# Mutations in a minibinder against SKP1-like protein

The target was an SKP1-like protein from Magnoliopsida.

Target sequence: MSSSSSNNNNESASTNTDETTKNAILRSSDGEIFEVDVKVAMESITIKNIIEEDLETTIIPIPNVTGRVLSKVIEFCKEHVKARAEVDADVSEKNIKEFDKEFVNADYSQLLNYALAANYLHIEELLELTCQAIADKIKDKTVEEVRDIFGIKNDFEPHEEEALRRENQWVFE

Starting binder sequence: MELDIKSIKKRAKKLVKEFKDNPDPEIIKELIKLVGLLILIIVKVQHSAPKDERNEVLNLLSSMLELLKKFESKYDKK

Predicted starting complex, target first:
């Protein structure tokens, strides 16, 4: 009678100096560790520059992005790299559009955090996507509602507001 | 992508002119993106930027939101 399966404990401390290991190690602002394929990590221009300057394995601190947000950013990058590897360009475009639509199905706070992370990490496609999504959510709102949503201080008088409105008249021409 | 007020104003002026010359829904999408970038600027600088700079961005945002409502109403009904 065969007994239970043996352990699958994969505890390894060995270093790999060859080009066979293609991972980057990222540390979020709150200390969470992510091991990420280098191709995925290099979707961030900021991280790409660090990797290209330091060819040896190092932990890359990401001081302005929490682990929860960084996890979502990594997910975005993974799906975009995966979609670009798709041989059929029509399938690739469809997969990216479907993923992006679901990715921005999020509340204001989440989208703002993704956009701030994308700006810090210089991930242009993520920044554009999240800024578009934020704008789509607010386009039907008044400026007062926008101030309430994002906690934006209003510290000018009504007559100052009118002067600035005249300065921006070109918008309506 | 540049994330500053002057760059956004320049891009917005160019898109508004292009829309007047050739109304294209893709231009509306680009204007919506610029609105999102303005929000990002405000959140980044609201605690450190001078009052006048914050107020300039807020007023531009208000003006662009009004413009977007006008443009989308005009072309969504078609």
């Amino acid at each position: 009678m065969s007994s239970s399966s043996s352990n699958n404990n994969n505890e390894s401390a060995s270093t790999n100096t060859d080009e066979t290991t293609k991972n980057a190690i990222l540390r979020s602002s709150d200390g969470e560790i992510f091991e990420v394929d280098v191709k995925v990590a290099m979707e961030s221009i900021t991280i790409k520059n660090i990797i290209e300057e330091d060819l040896e394995t190092t932990i890359i601190p990401i001081p302005n992005v929490t682990g929860r947000v960084l996890s979502k950013v990594i997910e975005f990058c993974k799906e975009h790299v995966k979609a670009r590897a798709e041989v059929d360009a029509d399938v690739s475009e469809k997969n990216i559009k479907e993923f992006d639509k679901e990715f921005v199905n999020a509340d204001y706070s989440q989208l703002l955090n993704y956009a701030l992370a994308a700006n810090y990490l210089h991930i242009e496609e993520l920044l554009e996507l999240t800024c578009q999504a934020i704008a789509d959510k607010i386009k039907d709102k008044t400026v007062e509602e926008v101030r309430d949503i994002f906690g934006i201080k209003n510290d000018f008088e009504p007559h100052e507001e009118e002067a600035l409105r005249r300065e921006n008249q070109w918008v309506f021409e | 992508m540049e994330l500053d007020i002057k760059s956004i104003k320049k891009r917005a002026k160019k898109l508004v002119k292009e829309f007047k010359d050739n109304p294209d829904p893709e231009i509306i999408k680009e204007l919506i993106k610029l609105v999102g970038l303005l929000i990002l600027i405000i959140v980044k600088v609201q605690h450190s930027a001078p009052k006048d700079e914050r107020n300039e961005v807020l007023n531009l945002l208000s003006s662009m939101l009004e413009l977007l409502k006008k443009f989308e109403s005009k072309y969504d009904k078609k």

All structures were computer-generated, and the effects on binding were predicted from them rather than measured.

## Lys69 to Leu

In the prediction, the Lys69 to Leu candidate looked like a worse binder than its parent, the starting design. Lys69, in binder helix 3, had rested against target Asp140. Leucine offers that acidic residue no polar partner, but the candidate could not be placed reliably, leaving the cause uncertain.

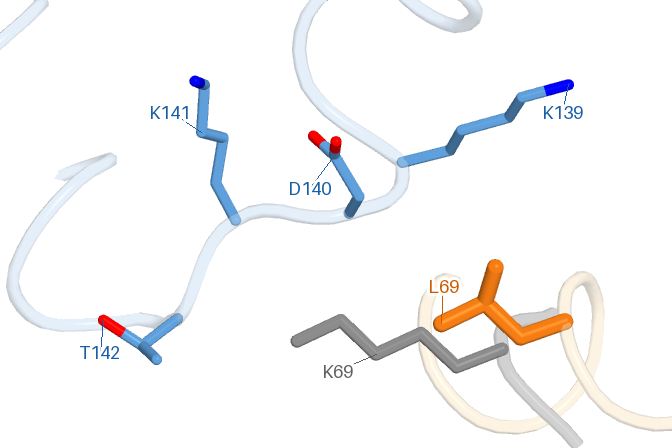
Lys69 to Leu, with the old side chain gray, the new one orange and target Lys139 through Thr142 blue. The close-ups each come from a single predicted structure, whose polar contacts are dashed; the text follows the consensus of the predictions, so the two can differ.

## Leu3 to Val and Lys69 to Tyr

Predicted binding deteriorated after Leu3 to Val and Lys69 to Tyr. In the parent, loop residue Leu3 touched target Asn119, and Lys69 touched target Asp140. No dependable pose emerged, and the two effects could not be separated.

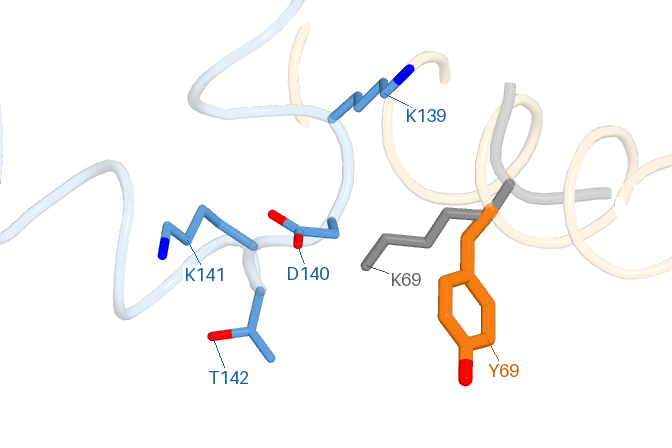
Lys69 to Tyr beside target Lys139 through Thr142.

## Lys51 to Tyr and Leu58 to Lys

Together, Lys51 to Tyr and Leu58 to Lys weakened the modelled interaction. In helix 3, Lys51 had hydrogen-bonded to the backbone of target Asp155 and paired with target Glu160, while Leu58 lay against target Ile152. The new geometry was uncertain, but removing a salt bridge and charging a hydrophobic contact were both plausible costs.

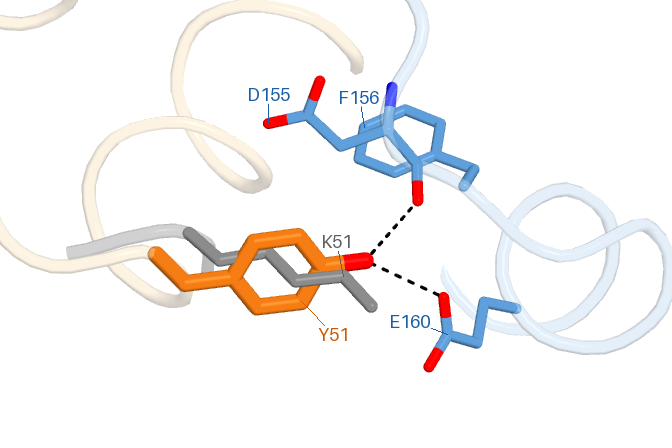
Lys51 to Tyr beside target Asp155, Phe156 and Glu160.

## Lys69 to Asn

Predicted affinity went down with Lys69 to Asn. The candidate had no trustworthy placement. Since aliphatic, aromatic and neutral polar replacements had all appeared in poorer candidates, lysine's reach or charge near target Asp140 may have mattered.

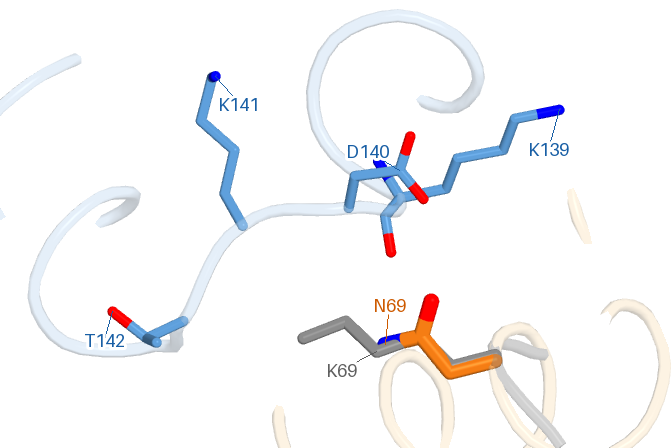
Lys69 to Asn, overlaid on the parent's pose, with target Lys139 through Thr142.

## Lys20 to Ala

The computed interface for Lys20 to Ala was likely worse than the parent's. Lys20, in helix 1, had hydrogen-bonded to the backbone of target Glu173. Alanine's side chain cannot do so, a possible explanation that the uncertain pose could not confirm.

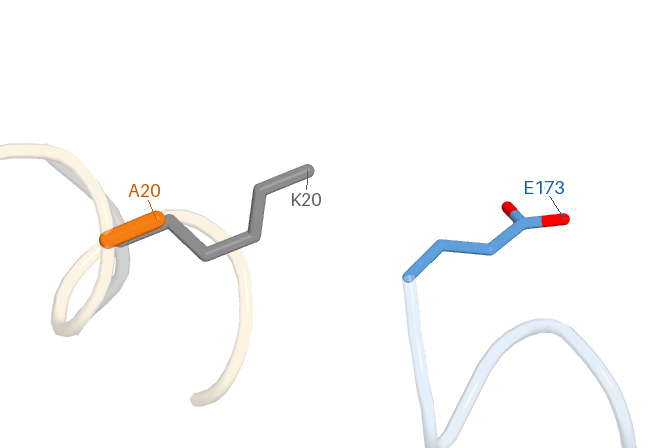
Lys20 to Ala, overlaid on the parent's pose, with target Glu173.

## Lys33 to Trp

The Lys33 to Trp candidate was predicted to be a poorer binder than the parent. Lys33, in helix 2, had formed a salt bridge with target Glu128. Lost charge or added bulk may have been responsible, although the new contacts were unresolved. The starting design remained the parent.

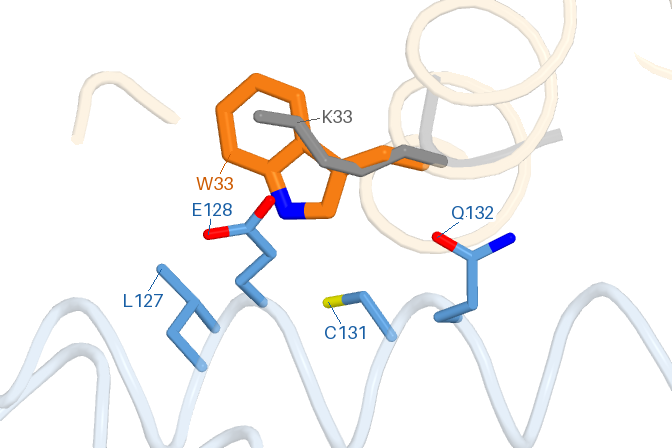
Lys33 to Trp beside target Leu127, Glu128, Cys131 and Gln132.

## Ala12 to Leu and Val35 to Ile

Predicted binding improved after Ala12 to Leu and Val35 to Ile, and this candidate became the parent. Leu12, in helix 1, kept alanine's contact with target Trp170, perhaps covering more of the ring. In helix 2, Ile35 only grazed target Ala135 and Ile138, against which valine had packed.

Binder Leu61 gained contact with target Ile138, while binder Met1 and Lys44 lost target Leu127 and Leu116, respectively. The Lys33 salt bridge also disappeared, suggesting that it was dispensable here. Neither mutation could be credited alone.

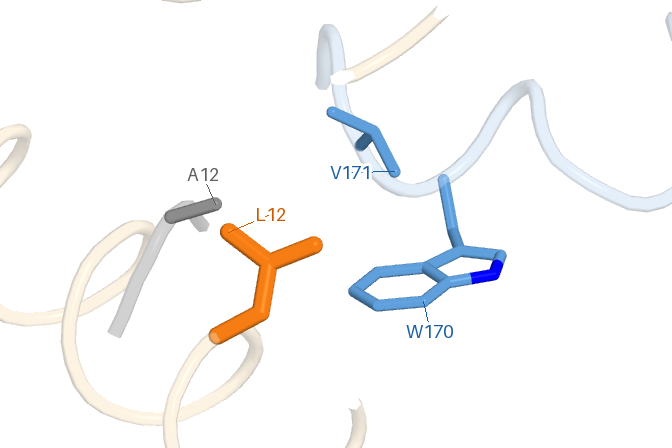
Ala12 to Leu beside target Trp170 and Val171.

## Lys70 to Ile

Lys70 to Ile left the predicted interaction about as strong as before and was not retained. Isoleucine, in helix 3, settled against target Phe172, which lysine had only brushed. Binder Leu61 lost target Ile138, possibly offsetting that gain.

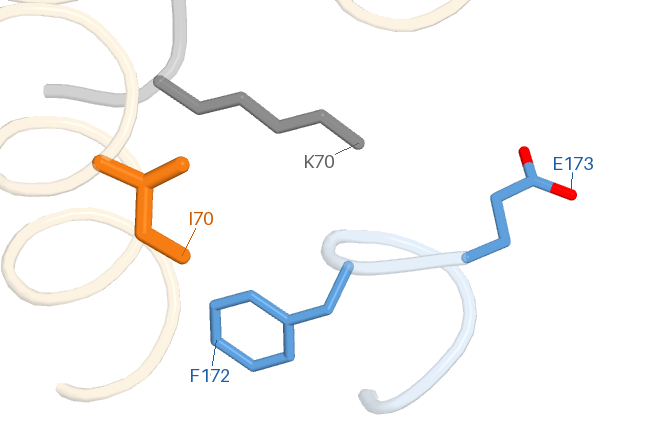
Lys70 to Ile beside target Phe172 and Glu173.

## Asn59 to Leu

Computed affinity went up with Asn59 to Leu, which was carried forward. In the parent, this helix 3 asparagine packed against target Leu164. Leucine also reached target Phe156, Glu161 and Arg165, so broader nonpolar packing probably helped.

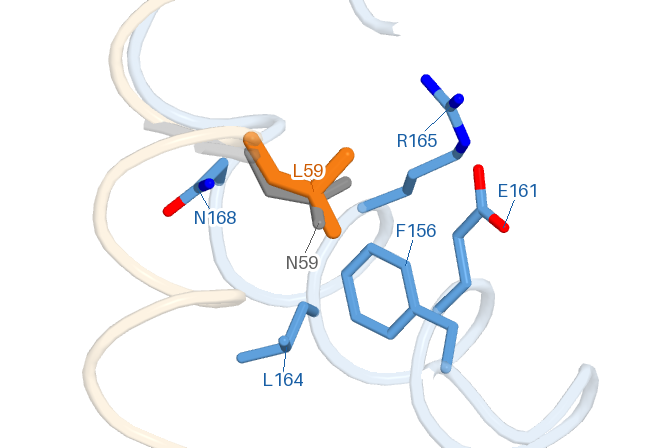
Asn59 to Leu among target Phe156, Glu161, Leu164 and Arg165.

## Pro25 to Lys and Ser62 to Glu

With Pro25 to Lys and Ser62 to Glu, the modelled interface was likely on a par with the parent's. Binder position 25, in helix 2, made no lasting target contact either way. Glu62, in helix 3, packed against target Val143 and formed a salt bridge with target Arg165, without evident net benefit. Neither mutation was kept.

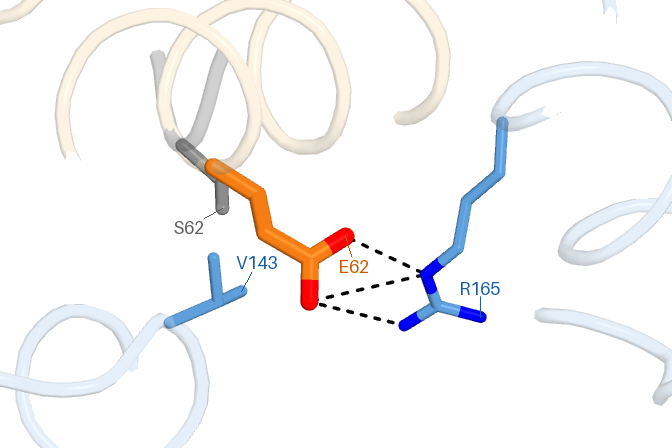
Ser62 to Glu beside target Val143 and Arg165.

## Ile32 to Lys and Leu59 to Ser

The candidate with Ile32 to Lys and Leu59 to Ser looked like a far better binder in the prediction and became the parent. In helix 2, Lys32 kept isoleucine's contact with target Gln132, added Ala135 and formed a salt bridge with Asp136, despite the target's nearby Lys139. Ser59 gave up leucine's broad packing but stayed against target Leu164, hydrogen-bonding to its backbone and to target Asn168.

The backbone of binder Lys29 also gained a hydrogen bond to target Gln132. Well-matched polar contacts may have outweighed the lost packing, but each mutation's share was unknown.

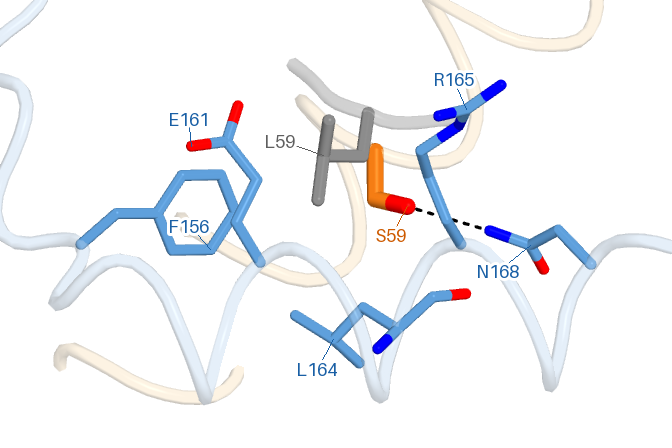
Leu59 to Ser among target Phe156, Leu164, Arg165 and Asn168.

## Pro23 to Leu and Asn55 to Lys

Modelled binding declined after Pro23 to Leu and Asn55 to Lys, so the parent stood. Binder loop position 23 had no persistent target contact before or after. Lys55, in helix 3, kept contact with target Phe156 and paired with target Glu160, while binder Lys51 lost both its Glu160 salt bridge and its hydrogen bond to target Asp155. The two lysines may have competed.

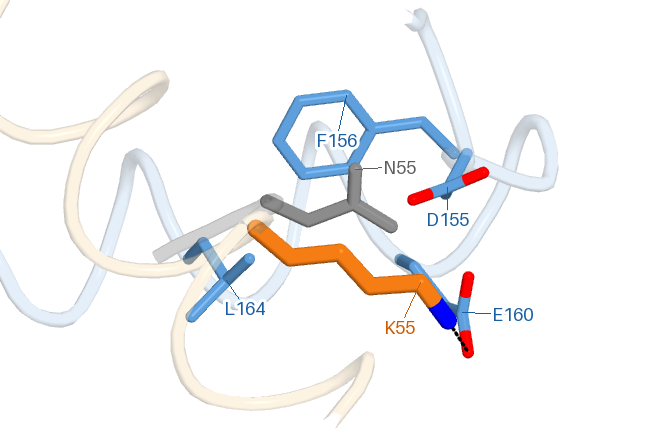
Asn55 to Lys beside target Asp155, Phe156 and Glu160.

## Leu37 to Lys and Ser63 to Ala

Leu37 to Lys with Ser63 to Ala neither strengthened nor weakened the predicted interaction, and the pair was dropped. In helix 2, Lys37 exchanged packing against target Leu127 and Cys131 for a salt bridge with target Glu128. In helix 3, Ala63 kept target Phe172 but lost Val171. Gains and losses may have balanced.

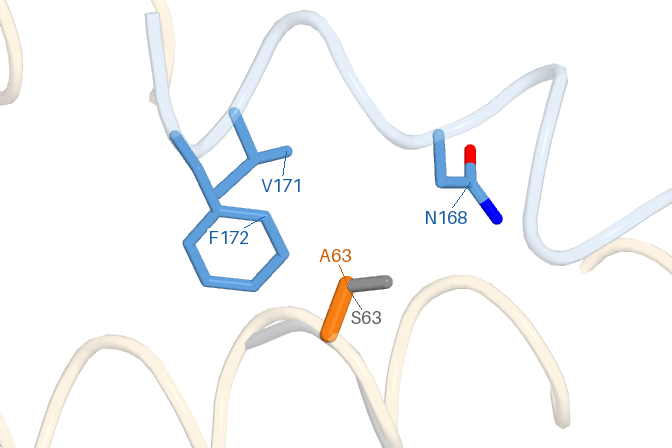
Ser63 to Ala beside target Asn168, Val171 and Phe172.

## Ile39 to Val and Ser62 to Glu

Expected affinity stayed flat with Ile39 to Val and Ser62 to Glu, leaving the parent unchanged. The shorter Val39, in helix 2, retained target Ile134 and Phe150 but lost Ile138. Glu62 again made fuller contact with target Val143 than serine had, but now lay near the like-charged target Glu161 and formed no salt bridge.

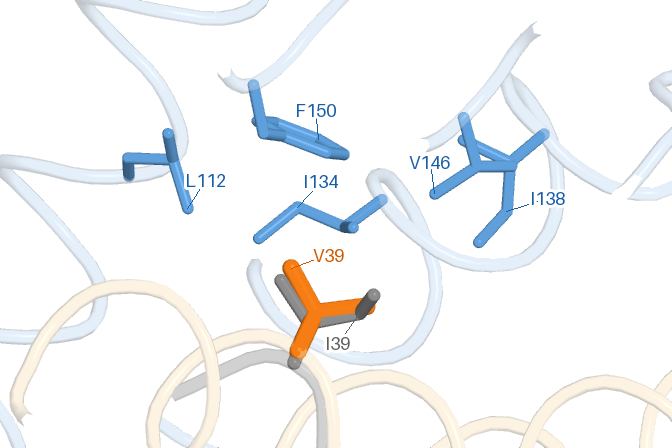
Ile39 to Val among target Ile134, Ile138 and Phe150.

## Lys9 to Phe and Asn55 to Phe

The predicted interface for Lys9 to Phe with Asn55 to Phe was likely inferior to the parent's. In helix 1, Phe9 lay against target Trp170, which lysine had scarcely reached, but binder Leu12 lost that contact. Phe55 extended from target Phe156 to Glu160, Ala163 and Leu164, while binder Leu58 and Ser63 lost target Ile152 and Phe172, respectively. The bulky rings may have displaced useful packing.

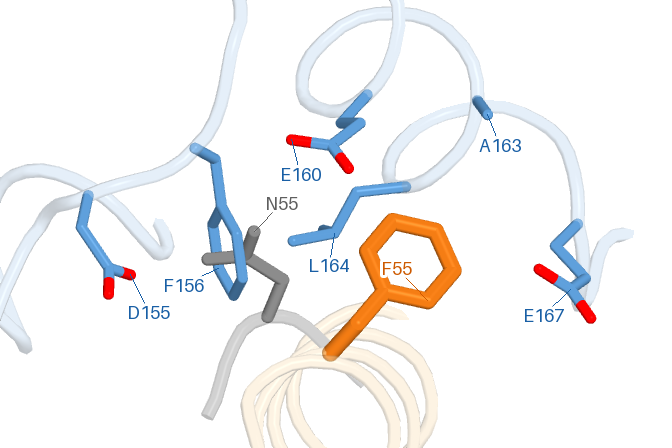
Asn55 to Phe beside target Phe156, Glu160, Ala163 and Leu164.

## Ala12 to Leu, Ile32 to Lys, Val35 to Ile and Asn59 to Ser

The best design carried these four mutations. Its interface was modelled with confidence, and it was predicted to bind far better than the starting design.

Final binder sequence: MELDIKSIKKRLKKLVKEFKDNPDPEIIKELKKLIGLLILIIVKVQHSAPKDERNEVLSLLSSMLELLKKFESKYDKK

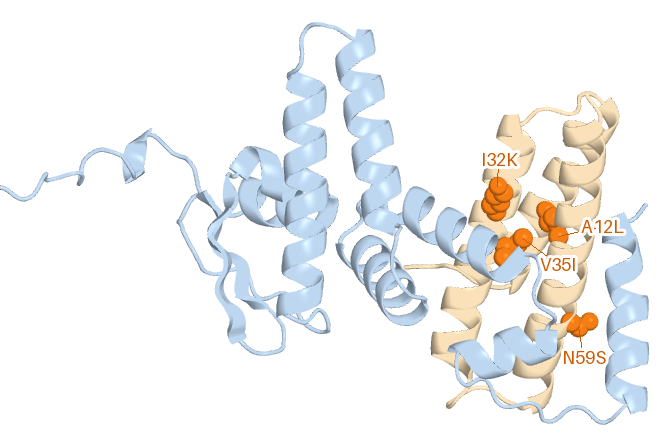
The final complex, with the target pale blue, the binder pale orange and the mutated side chains as orange spheres.

The predictions favored a binder with a hydrophobic centre. Binder Ile35, Leu37, Ile39, Leu40 and Val43 covered the target helices bearing Leu112, Cys131, Ile138 and Phe150, while binder Ile42 and Leu58 met target Ile152. Binder Leu12 and Leu67 supplied aliphatic partners for target Trp170 through Phe172.

Around this centre, the favored design had lysines at binder positions 32 and 51, facing target Asp136 and Glu160, and kept those at 20, 33 and 69. At binder position 59, leucine surpassed asparagine, although a small hydrogen-bonding serine combined with Lys32 did best. The predictions argued against removing these lysines or, less certainly because the mutations were paired, crowding existing contacts with aromatic rings at 9 and 55 or a competing charge at 55.